# Design review: a nanobody against a DUF2218 protein

The site on this gammaproteobacterial DUF2218 domain-containing protein posed a problem of mixed chemistry. Nonpolar side chains lay among polar and charged ones, so a binder had to cover greasy surface while making up for any water it stripped from the groups nearby.

Target sequence: MSSQFQALYQSQATLHSEHVVKYLVTLCRHFARKVPATWDETQGQIEFPVGVTTLTVCEKNQTLTFVCQGDREQNVAAQRAVIDSHIDMFSRRESIALEWQATSLA

Starting nanobody: QWQLVESGGGLVQAGGSLRLSCTASGFTVDEYMIGWYRQTAGNEREWVAFIFDDGTPVYADSVKGRFTISRDNAKNTVYLQMNSLKPEDTAVYYCATSKRNYPSGISWGQGTPVTVSS

The predicted pose of the binder on its target:
């Protein structure tokens, strides 16, 4: 058999804020000017050259969860680097530092 | 309609430097994120660096401090300055962009080979 399912690696981070809906919308709208992205007030998807990052708001817990997925660990790391470099867009409102879980198979 | 053309590859000694160019047509280099990738024999392509439309660069850990991505809007060109080259940097280097109106996916140039001799 030469065909097989491609393994997906992922890494996840969750931030807590009363502003998570605004962060989701602002970030997705910003990236939509650069790459394909879709969103509403509870979820978003950003299609980077190296993989897909999804965003999920839980309004009850006031959390925004990022999941970066790619077919290689380095492609997941690239997405984390892109998200981290843009978190400064929100720093005027509060301190934000994402703590990413170790990259694993999804 | 749109195209990306890489140039500047070649043979260089370890410790040396090389500058790669990626010239765009059909769009301007400050409209979209543009990235550099490389592919070694027997391996899949791996990310090297991105530059965003606002000029912000992002690098893979393996090249931080040695490589610099930059942009010249007047020449519609993105550069990858590669310093302190190692034999492990030997690869075919590609530039790529995800143009908004294309189907989901990456548009690639033809590649420019780089060989670093020890």
């Amino acid at each position: 058999m030469s065909s097989q399912f491609q393994a997906l690696y992922q890494s996840q981070a969750t931030l807590h804020s009363e502003h998570v809906v605004k962060y989701l919308v602002t970030l997705c709208r910003h990236f939509a000017r650069k790459v394909p992205a879709t969103w509403d007030e509870t979820q978003g998807q950003i299609e980077f050259p190296v993989g897909v990052t999804t965003l999920t708001v839980c309004e009850k817990n006031q959390t925004l969860t990022f999941v970066c997925q790619g077919d290689r660990e380095q492609n997941v790391a690239a997405q984390r680097a892109v998200i981290d470099s843009h978190i400064d867009m929100f720093s005027r409102r509060e301190s934000i530092a994402l703590e990413w879980q170790a990259t694993s198979l999804a | 309609q749109w195209q990306l053309v890489e140039s500047g590859g070649g043979l260089v000694q370890a410790g040396g430097s090389l500058r790669l160019s990626c010239t765009a047509s059909g769009f301007t280099v400050d409209e979209y994120m543009i990235g550099w990738y490389r592919q070694t024999a027997g391996n899949e392509r791996e990310w090297v660096a991105f530059i965003f439309d606002d000029g912000t660069p992002v690098y893979a850990d393996s090249v931080k401090g040695r490589f610099t991505i930059s942009r010249d809007n007047a020449k519609n060109t993105v550069y990858l300055q590669m310093n302190s080259l190692k034999p492990e940097d030997t690869a075919v280097y590609y530039c790529a962009t995800s143009k908004r109106n294309y189907p989901s996916g990456i548009s690639w140039g033809q590649g420019t080979p780089v060989t670093v001799s020890s």

All structures and binding effects described here were computed, and none was measured. Residues are numbered sequentially along each chain, not by an antibody scheme. A script made each design by editing the template, meaning the best design up to that point. The first template was the starting nanobody, which could not be placed reliably on the target.

## 1. F50H, F52L and I106L

The first design combined F50H and F52L in CDR2 with I106L in CDR3 and was predicted to bind worse. It traded two phenyl rings for a polar imidazole and an aliphatic side chain. Neither it nor the template had a dependable binding mode, so contacts could not explain the decline.

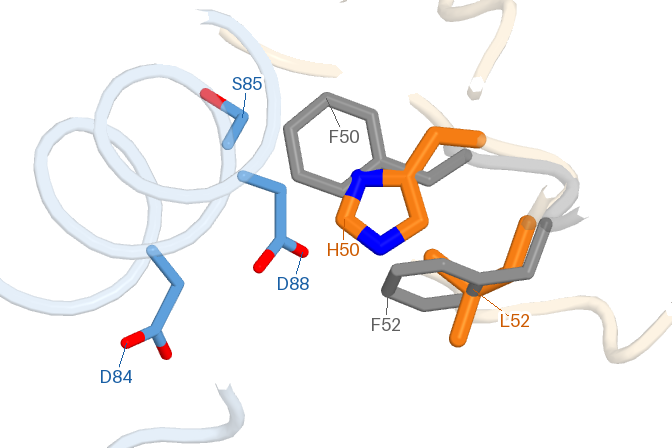
F52L and F50H near target Asp84, Ser85 and Asp88, with the old binder laid onto the new pose, old side chains in gray, new ones in orange and target residues in blue. Throughout, dashed lines are the polar contacts of just the one model drawn; the text counts only contacts that most of the models share.

## 2. D53E and I106L

Pairing D53E in CDR2 with I106L left predicted binding about the same. One edit lengthened an acidic side chain and the other moved a hydrocarbon branch. The binder's placement remained uncertain, and neither edit was kept.

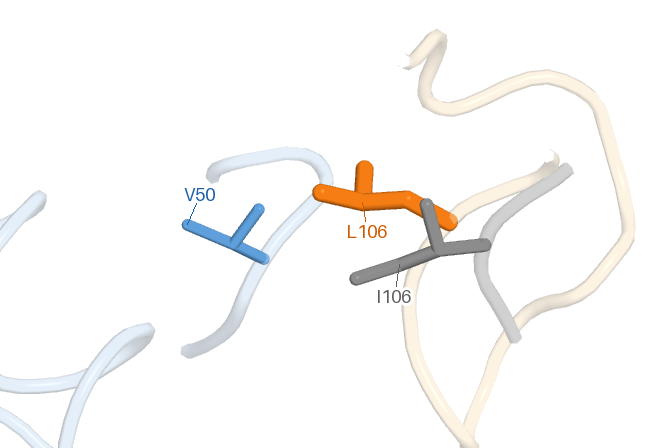
I106L beside target Val50, with the old binder laid onto the new pose.

## 3. M33L and F50L

With M33L in CDR1 and F50L in CDR2, the nanobody was predicted to bind worse. Leucine replaced both a flexible thioether and an aromatic ring, but there were no trustworthy contacts to show which change mattered.

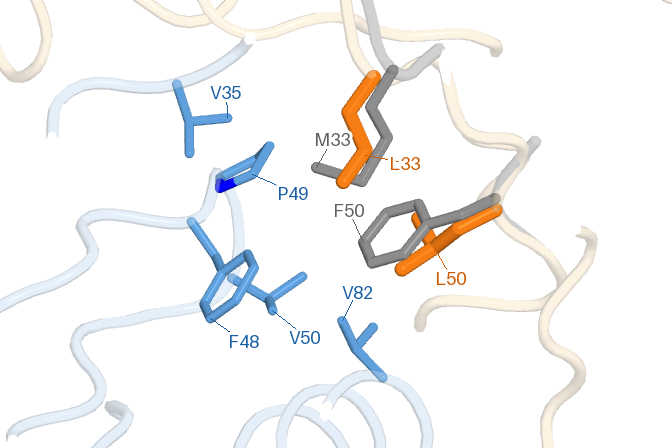
F50L and M33L with target Val35, Phe48, Pro49, Val50 and Val82.

## 4. F52Y

The single edit F52Y gave a design that was predicted to bind worse. Tyrosine adds only a hydroxyl, which can be costly to bury without a partner. That explanation remained a guess, because the ring's location on the target was unresolved.

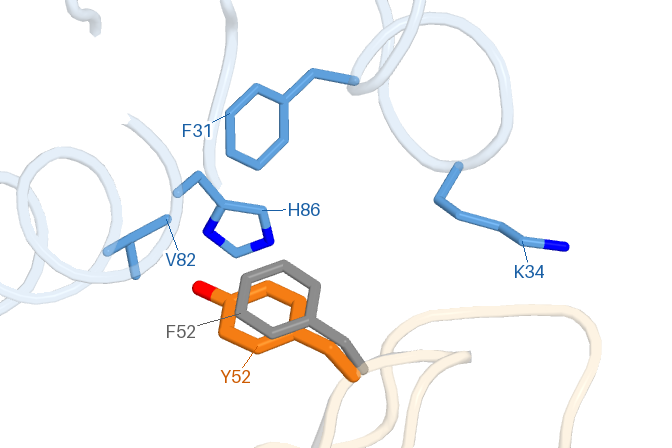
F52Y among target Phe31, Lys34, Val82 and His86.

## 5. Y32H and F52Y

Combining Y32H in CDR1 with F52Y also made predicted binding worse. The smaller ring at binder position 32 did not rescue the Tyr52 variant, and again no reliable arrangement emerged. The starting nanobody remained the template.

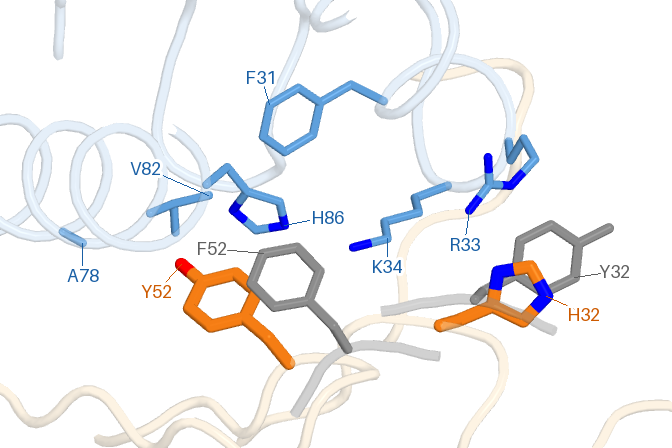
F52Y and Y32H with target Phe31, Arg33, Lys34, Ala78, Val82 and His86.

## 6. T56I

A design carrying only T56I, in CDR2, was predicted to bind better. The binder now took up a defined position, with Ile56 resting against target His86 and Met89. Isoleucine keeps threonine's branched shape but replaces its hydroxyl with a larger hydrocarbon group, which plausibly suited the histidine ring and the nonpolar methionine. This design became the template.

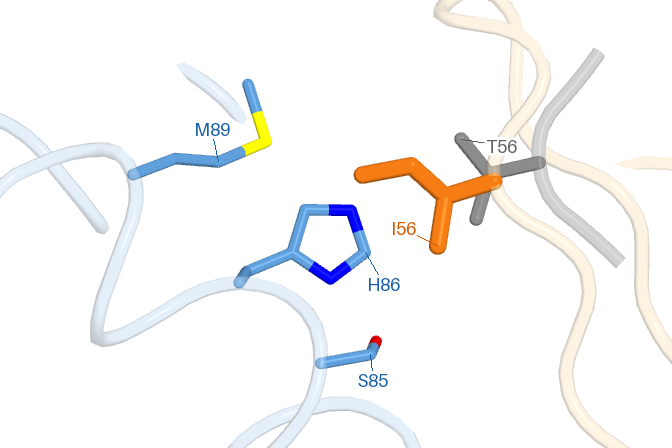
T56I beside target Ser85, His86 and Met89.

## 7. P57T, K99H and S104N

Predicted binding improved with P57T in CDR2 plus K99H and S104N in CDR3. None of these positions had touched the target consistently, and afterward only His99 grazed it, at Pro36.

Elsewhere, binder Phe52 exchanged contact with target Phe31 for contact with Lys34, and binder Arg100 gained a hydrogen bond to the backbone of target Arg33. The benefit may therefore have come through loop shape, though no single edit could be credited. All three were carried forward.

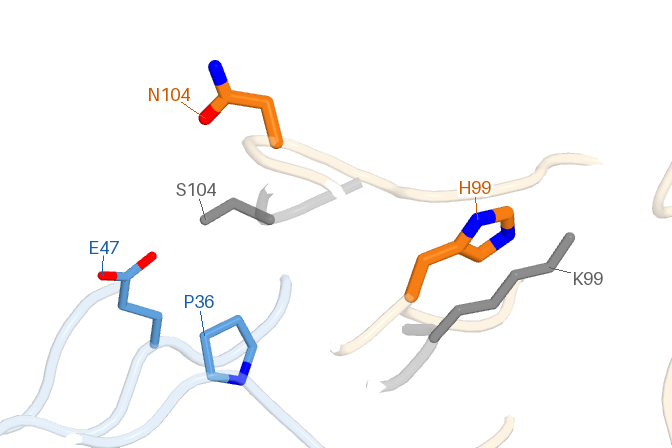
K99H and S104N with target Pro36 and Glu47.

## 8. I56N

After I56N, the nanobody was predicted to bind far worse. Ile56 had lain against target His86, whereas asparagine only skimmed Ser85, His86 and Met89. Binder Arg100 also lost its hydrogen bond to the target's Arg33 backbone. A small polar amide apparently covered this stretch of helix poorly, and the template kept isoleucine.

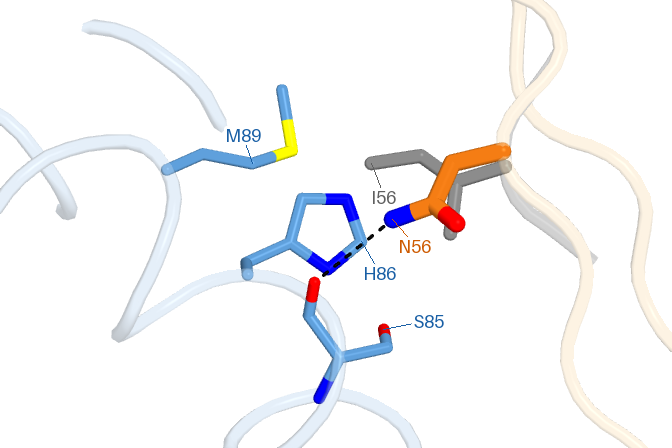
I56N beside target Ser85, His86 and Met89.

## 9. V58Y

The CDR2 edit V58Y made predicted binding much worse. Val58 had fitted against target Ala81 and Val82, and with tyrosine the binder could no longer be placed reliably. The helix probably approached too closely here to accommodate a large ring.

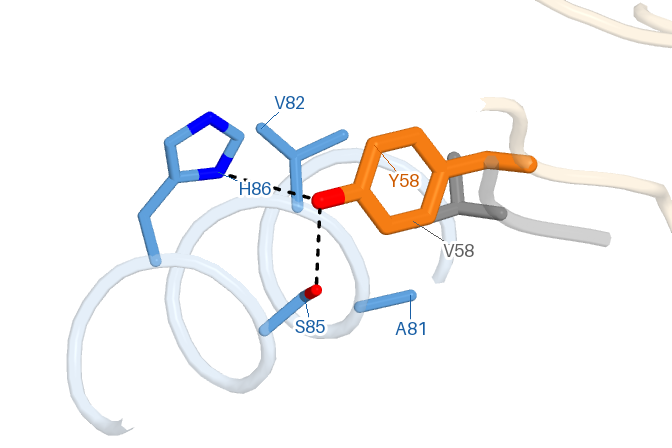
V58Y with target Ala81, Val82, Ser85 and His86.

## 10. I56H and S98E

Together, I56H and the CDR3 edit S98E left predicted binding essentially unchanged. In place of isoleucine's contact with target His86, His56 leaned on target Ser85 and hydrogen-bonded to its backbone. Glu98 kept serine's contact with target Pro49 and also reached Pro36, while binder Asp53 stopped pressing against target Lys34.

Gains and losses may have cancelled, and in this combination position 56 tolerated a polar ring. Neither edit was adopted.

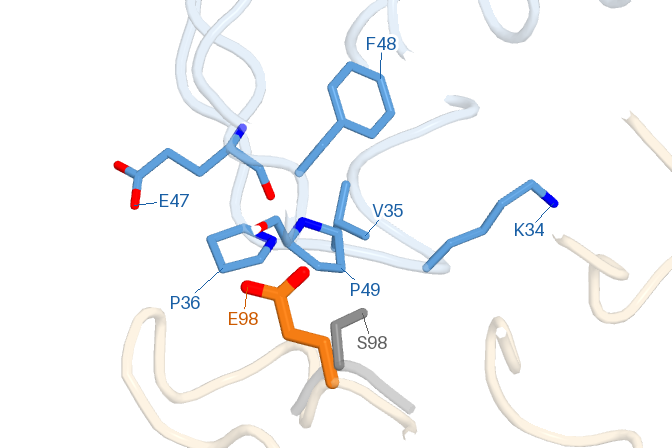
S98E among target Lys34, Val35, Pro36, Glu47, Phe48 and Pro49.

## 11. I56S, V58Y and I106W

The design with I56S, V58Y and I106W was predicted to bind far worse. In the template, Ile56 met target His86, Val58 met Ala81 and Val82, and Ile106 met Pro49. Shrinking the first side chain and enlarging the others left no dependable binding mode. V58Y had been very damaging alone, so the result said little about its companions.

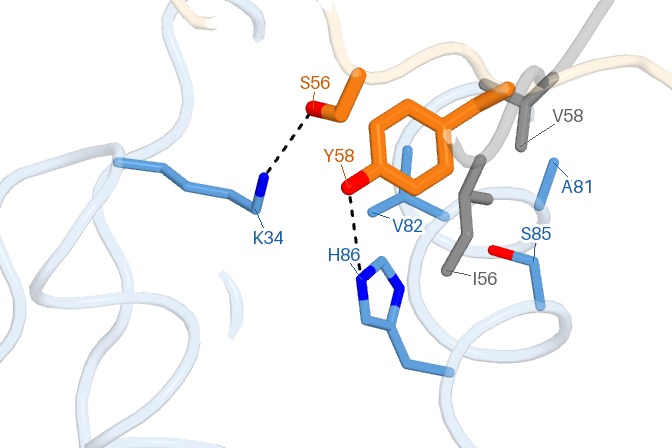
V58Y and I56S with target Lys34, Ala81, Val82, Ser85 and His86.

## 12. F50L and D53T

Predicted binding fell sharply with F50L and D53T. Binder Phe50 had covered target Val50 and Val82, while Asp53 had lain along target Lys34 and formed a salt bridge with it. The variant had no well-defined placement. Reduced nonpolar coverage, the missing charge or both could have been responsible.

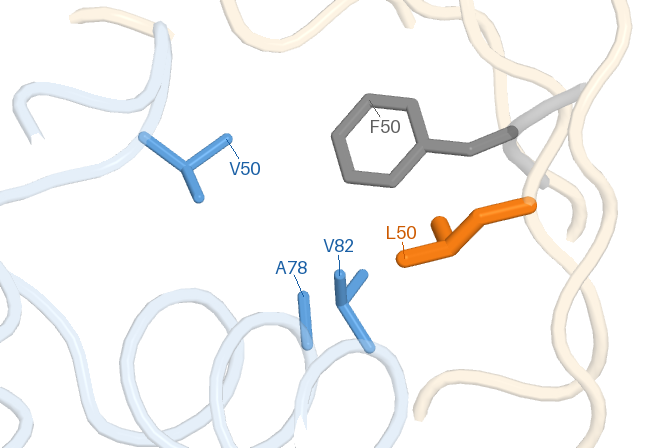
F50L near target Val50, Ala78 and Val82.

## 13. M33F and D54I

M33F, joined by D54I in CDR2, produced a design predicted to bind far worse. Locally, contact grew: Phe33 reached target Val35 and Phe48 as well as methionine's partner, Pro49. Ile54 met target Met89, where aspartate had only brushed His30 and His86, and binder Ile56 picked up target Ser85.

However, the backbones of framework Arg45 and Trp47 lost their hydrogen bonds to target Arg72 and Gln74, and binder Phe50 left target Val82. The added bulk may have shifted the whole nanobody, at a cost that outweighed the local gains.

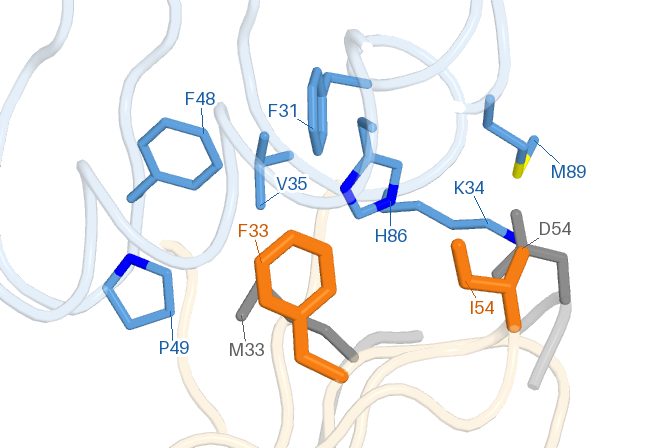
M33F and D54I with target Phe31, Lys34, Val35, Phe48, Pro49, His86 and Met89.

## 14. Y32S and N101D

With Y32S in CDR1 and N101D in CDR3, the nanobody was predicted to bind better. Tyr32 had made no lasting contact, and serine came only lightly against target Lys34. Position 101 had no consistent partner before or after.

These contacts did not explain the gain. Removing a bulky ring, or adding negative charge against a site with basic residues, might have helped. Both edits entered the template.

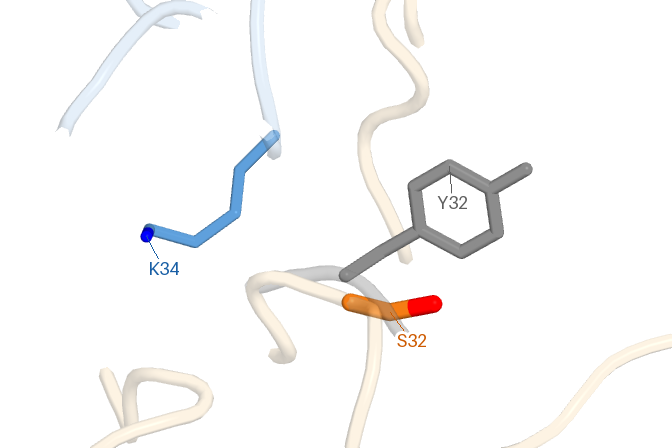
Y32S beside target Lys34.

## 15. D53E and S98L

The combination of D53E and S98L was predicted to bind much worse. Asp53 in this template formed salt bridges with target Arg33 and Lys34, while Ser98 lay at the fringe of target Lys34, Val35 and Pro49. The edited binder lacked a reliable position. Since charge was preserved, the likelier causes were glutamate's extra reach or crowding by leucine, which this design could not separate.

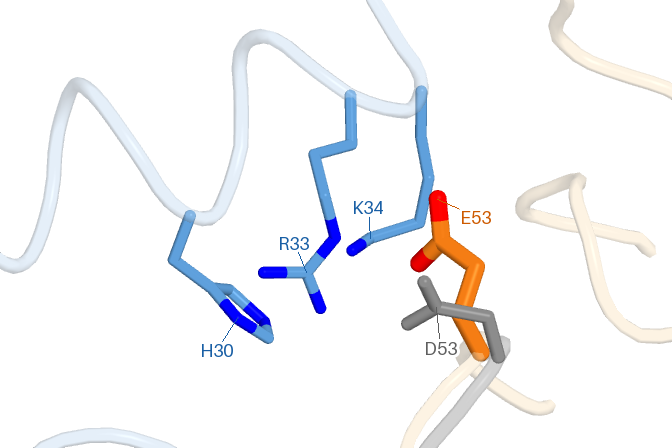
D53E with target His30, Arg33 and Lys34, the variant laid onto the earlier design's pose.

## 16. F52Q, I56H and V58L

Three CDR2 edits, F52Q, I56H and V58L, brought a large drop in predicted binding. Binder Phe52 had nestled among target Phe31, Lys34, Val82 and His86, with Ile56 also on His86 and Val58 on Ala81 and Val82. No convincing complex remained. Histidine had been tolerated in design 10, which cast more suspicion on the lost phenyl ring or the larger residue at 58, without proving either.

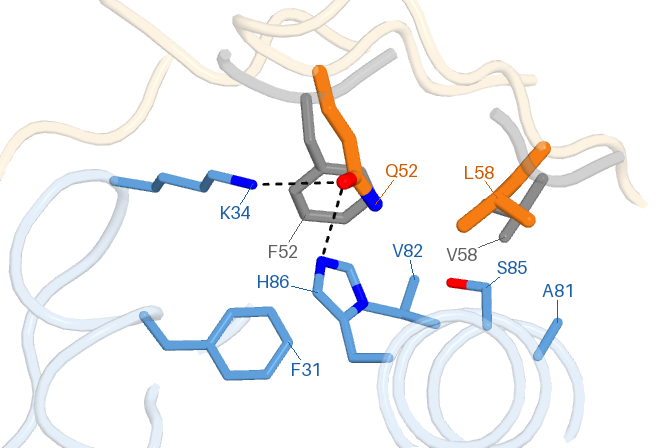
F52Q and V58L with target Phe31, Lys34, Ala81, Val82, Ser85 and His86.

## 17. V58I and H99R

A design bearing V58I and H99R was predicted to bind far worse. Val58 had sat against target Ala81 and Val82, and His99 had made glancing contact with target Lys34 and Pro36. Afterward, the binding mode was uncertain. Even one extra carbon may have crowded the helix, or arginine may have been repelled by the target's lysine.

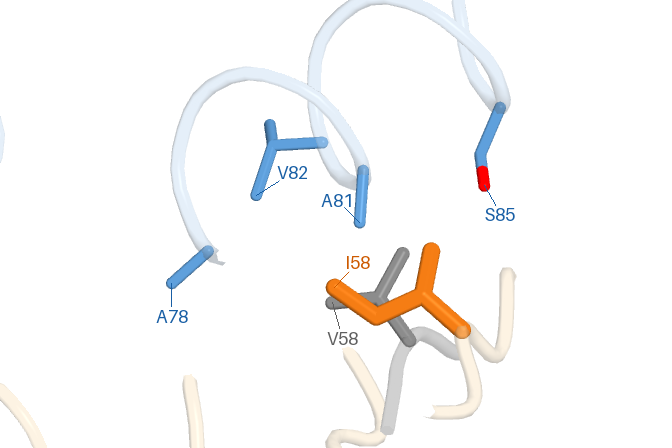
V58I with target Ala78, Ala81, Val82 and Ser85.

## 18. D30G and D54E

D30G in CDR1 and D54E in CDR2 yielded a design predicted to bind better. Where Asp54 had scarcely reached target His30 and His86, Glu54 hydrogen-bonded to both, formed a salt bridge with Lys34 and lay against Met89. Binder Phe50 also gained contact with target Pro49.

The extra methylene appeared to bring the carboxylate within range of its partners. Binder position 30 had no regular contact in either form, although an effect of glycine on the loop could not be excluded. Both edits were kept.

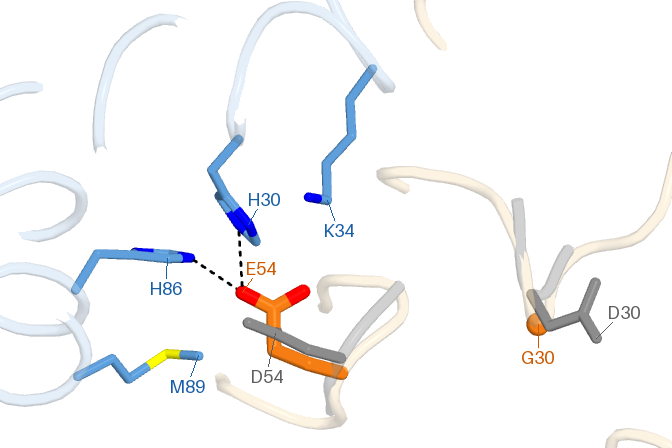
D54E and D30G with target His30, Lys34, His86 and Met89.

## 19. M33W and E54D

Introducing M33W alongside the reversion E54D made predicted binding far worse. Met33 had touched target Lys34 and Pro49, whereas tryptophan met Val35, Phe48 and Pro49. Asp54 still hydrogen-bonded to target His30 and rested against it, but lost glutamate's links to His86, Lys34 and Met89.

The backbone of binder Glu31 gained a hydrogen bond to target Lys34, yet binder Phe52 parted from that lysine and binder Phe50 from target Pro49 and Val50. As in design 13, a ring at position 33 may have displaced its neighbors, though here the shorter acid could also have contributed. The edits were discarded.

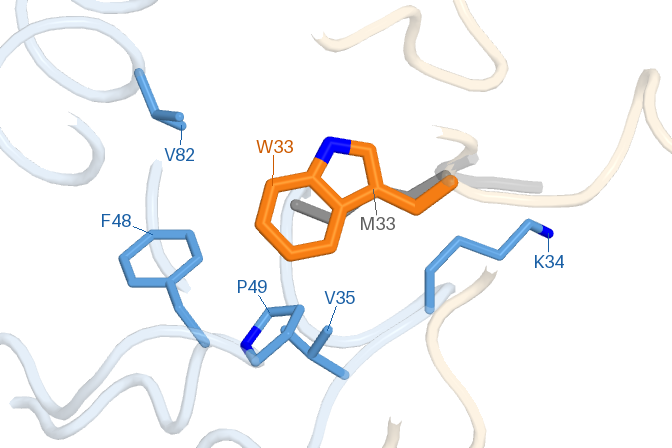
M33W among target Lys34, Val35, Phe48, Pro49 and Val82.

## The resulting nanobody

Design 18 was the best overall and was predicted to bind far better than the start, through a confidently modelled interface. It carried D30G, Y32S, D54E, T56I, P57T, K99H, N101D and S104N.

Final sequence: QWQLVESGGGLVQAGGSLRLSCTASGFTVGESMIGWYRQTAGNEREWVAFIFDEGITVYADSVKGRFTISRDNAKNTVYLQMNSLKPEDTAVYYCATSHRDYPNGISWGQGTPVTVSS

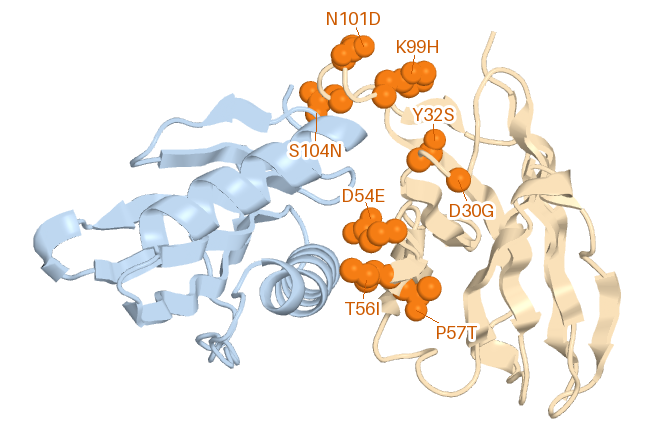
The whole final complex, with the target in pale blue, the binder in pale orange and side chains that differ from the start as orange spheres.

## What this target wants from a binder

The predictions favored a nonpolar core built on CDR2. Binder Phe50 covered target Pro49, Val50 and Val82, while Phe52 lay against target Lys34, Val82 and His86. Compact Val58 suited target Ala81 and Val82. Position 56 preferred a side chain substantial enough to cover the helix around target Ser85, His86 and Met89, and isoleucine there was the only improvement traced to a single edit.

Beside that core, the favored residues were acids of suitable length: Asp53 for target Lys34, and Glu54 for His30, Lys34 and His86. Binder Met33 and Ile106 flanked target Pro49, and Arg100 lay along target Arg33 to Val35. The framework took part too, with Glu44 and Arg45 engaging target Arg72, and Trp47 meeting Gln74 and Ala78. Glu44 also sat near the like charge of target Asp71, but no framework edit was tested.

The predictions argued directly against asparagine at 56, tyrosine at 58 and, in the starting nanobody, tyrosine at 52. Evidence against rings at 33, replacing Phe50 or removing the charge at 53 came only from combined edits. Overall, they favored keeping the aromatic core and framework hydrogen bonds seated over adding bulk for extra local contact.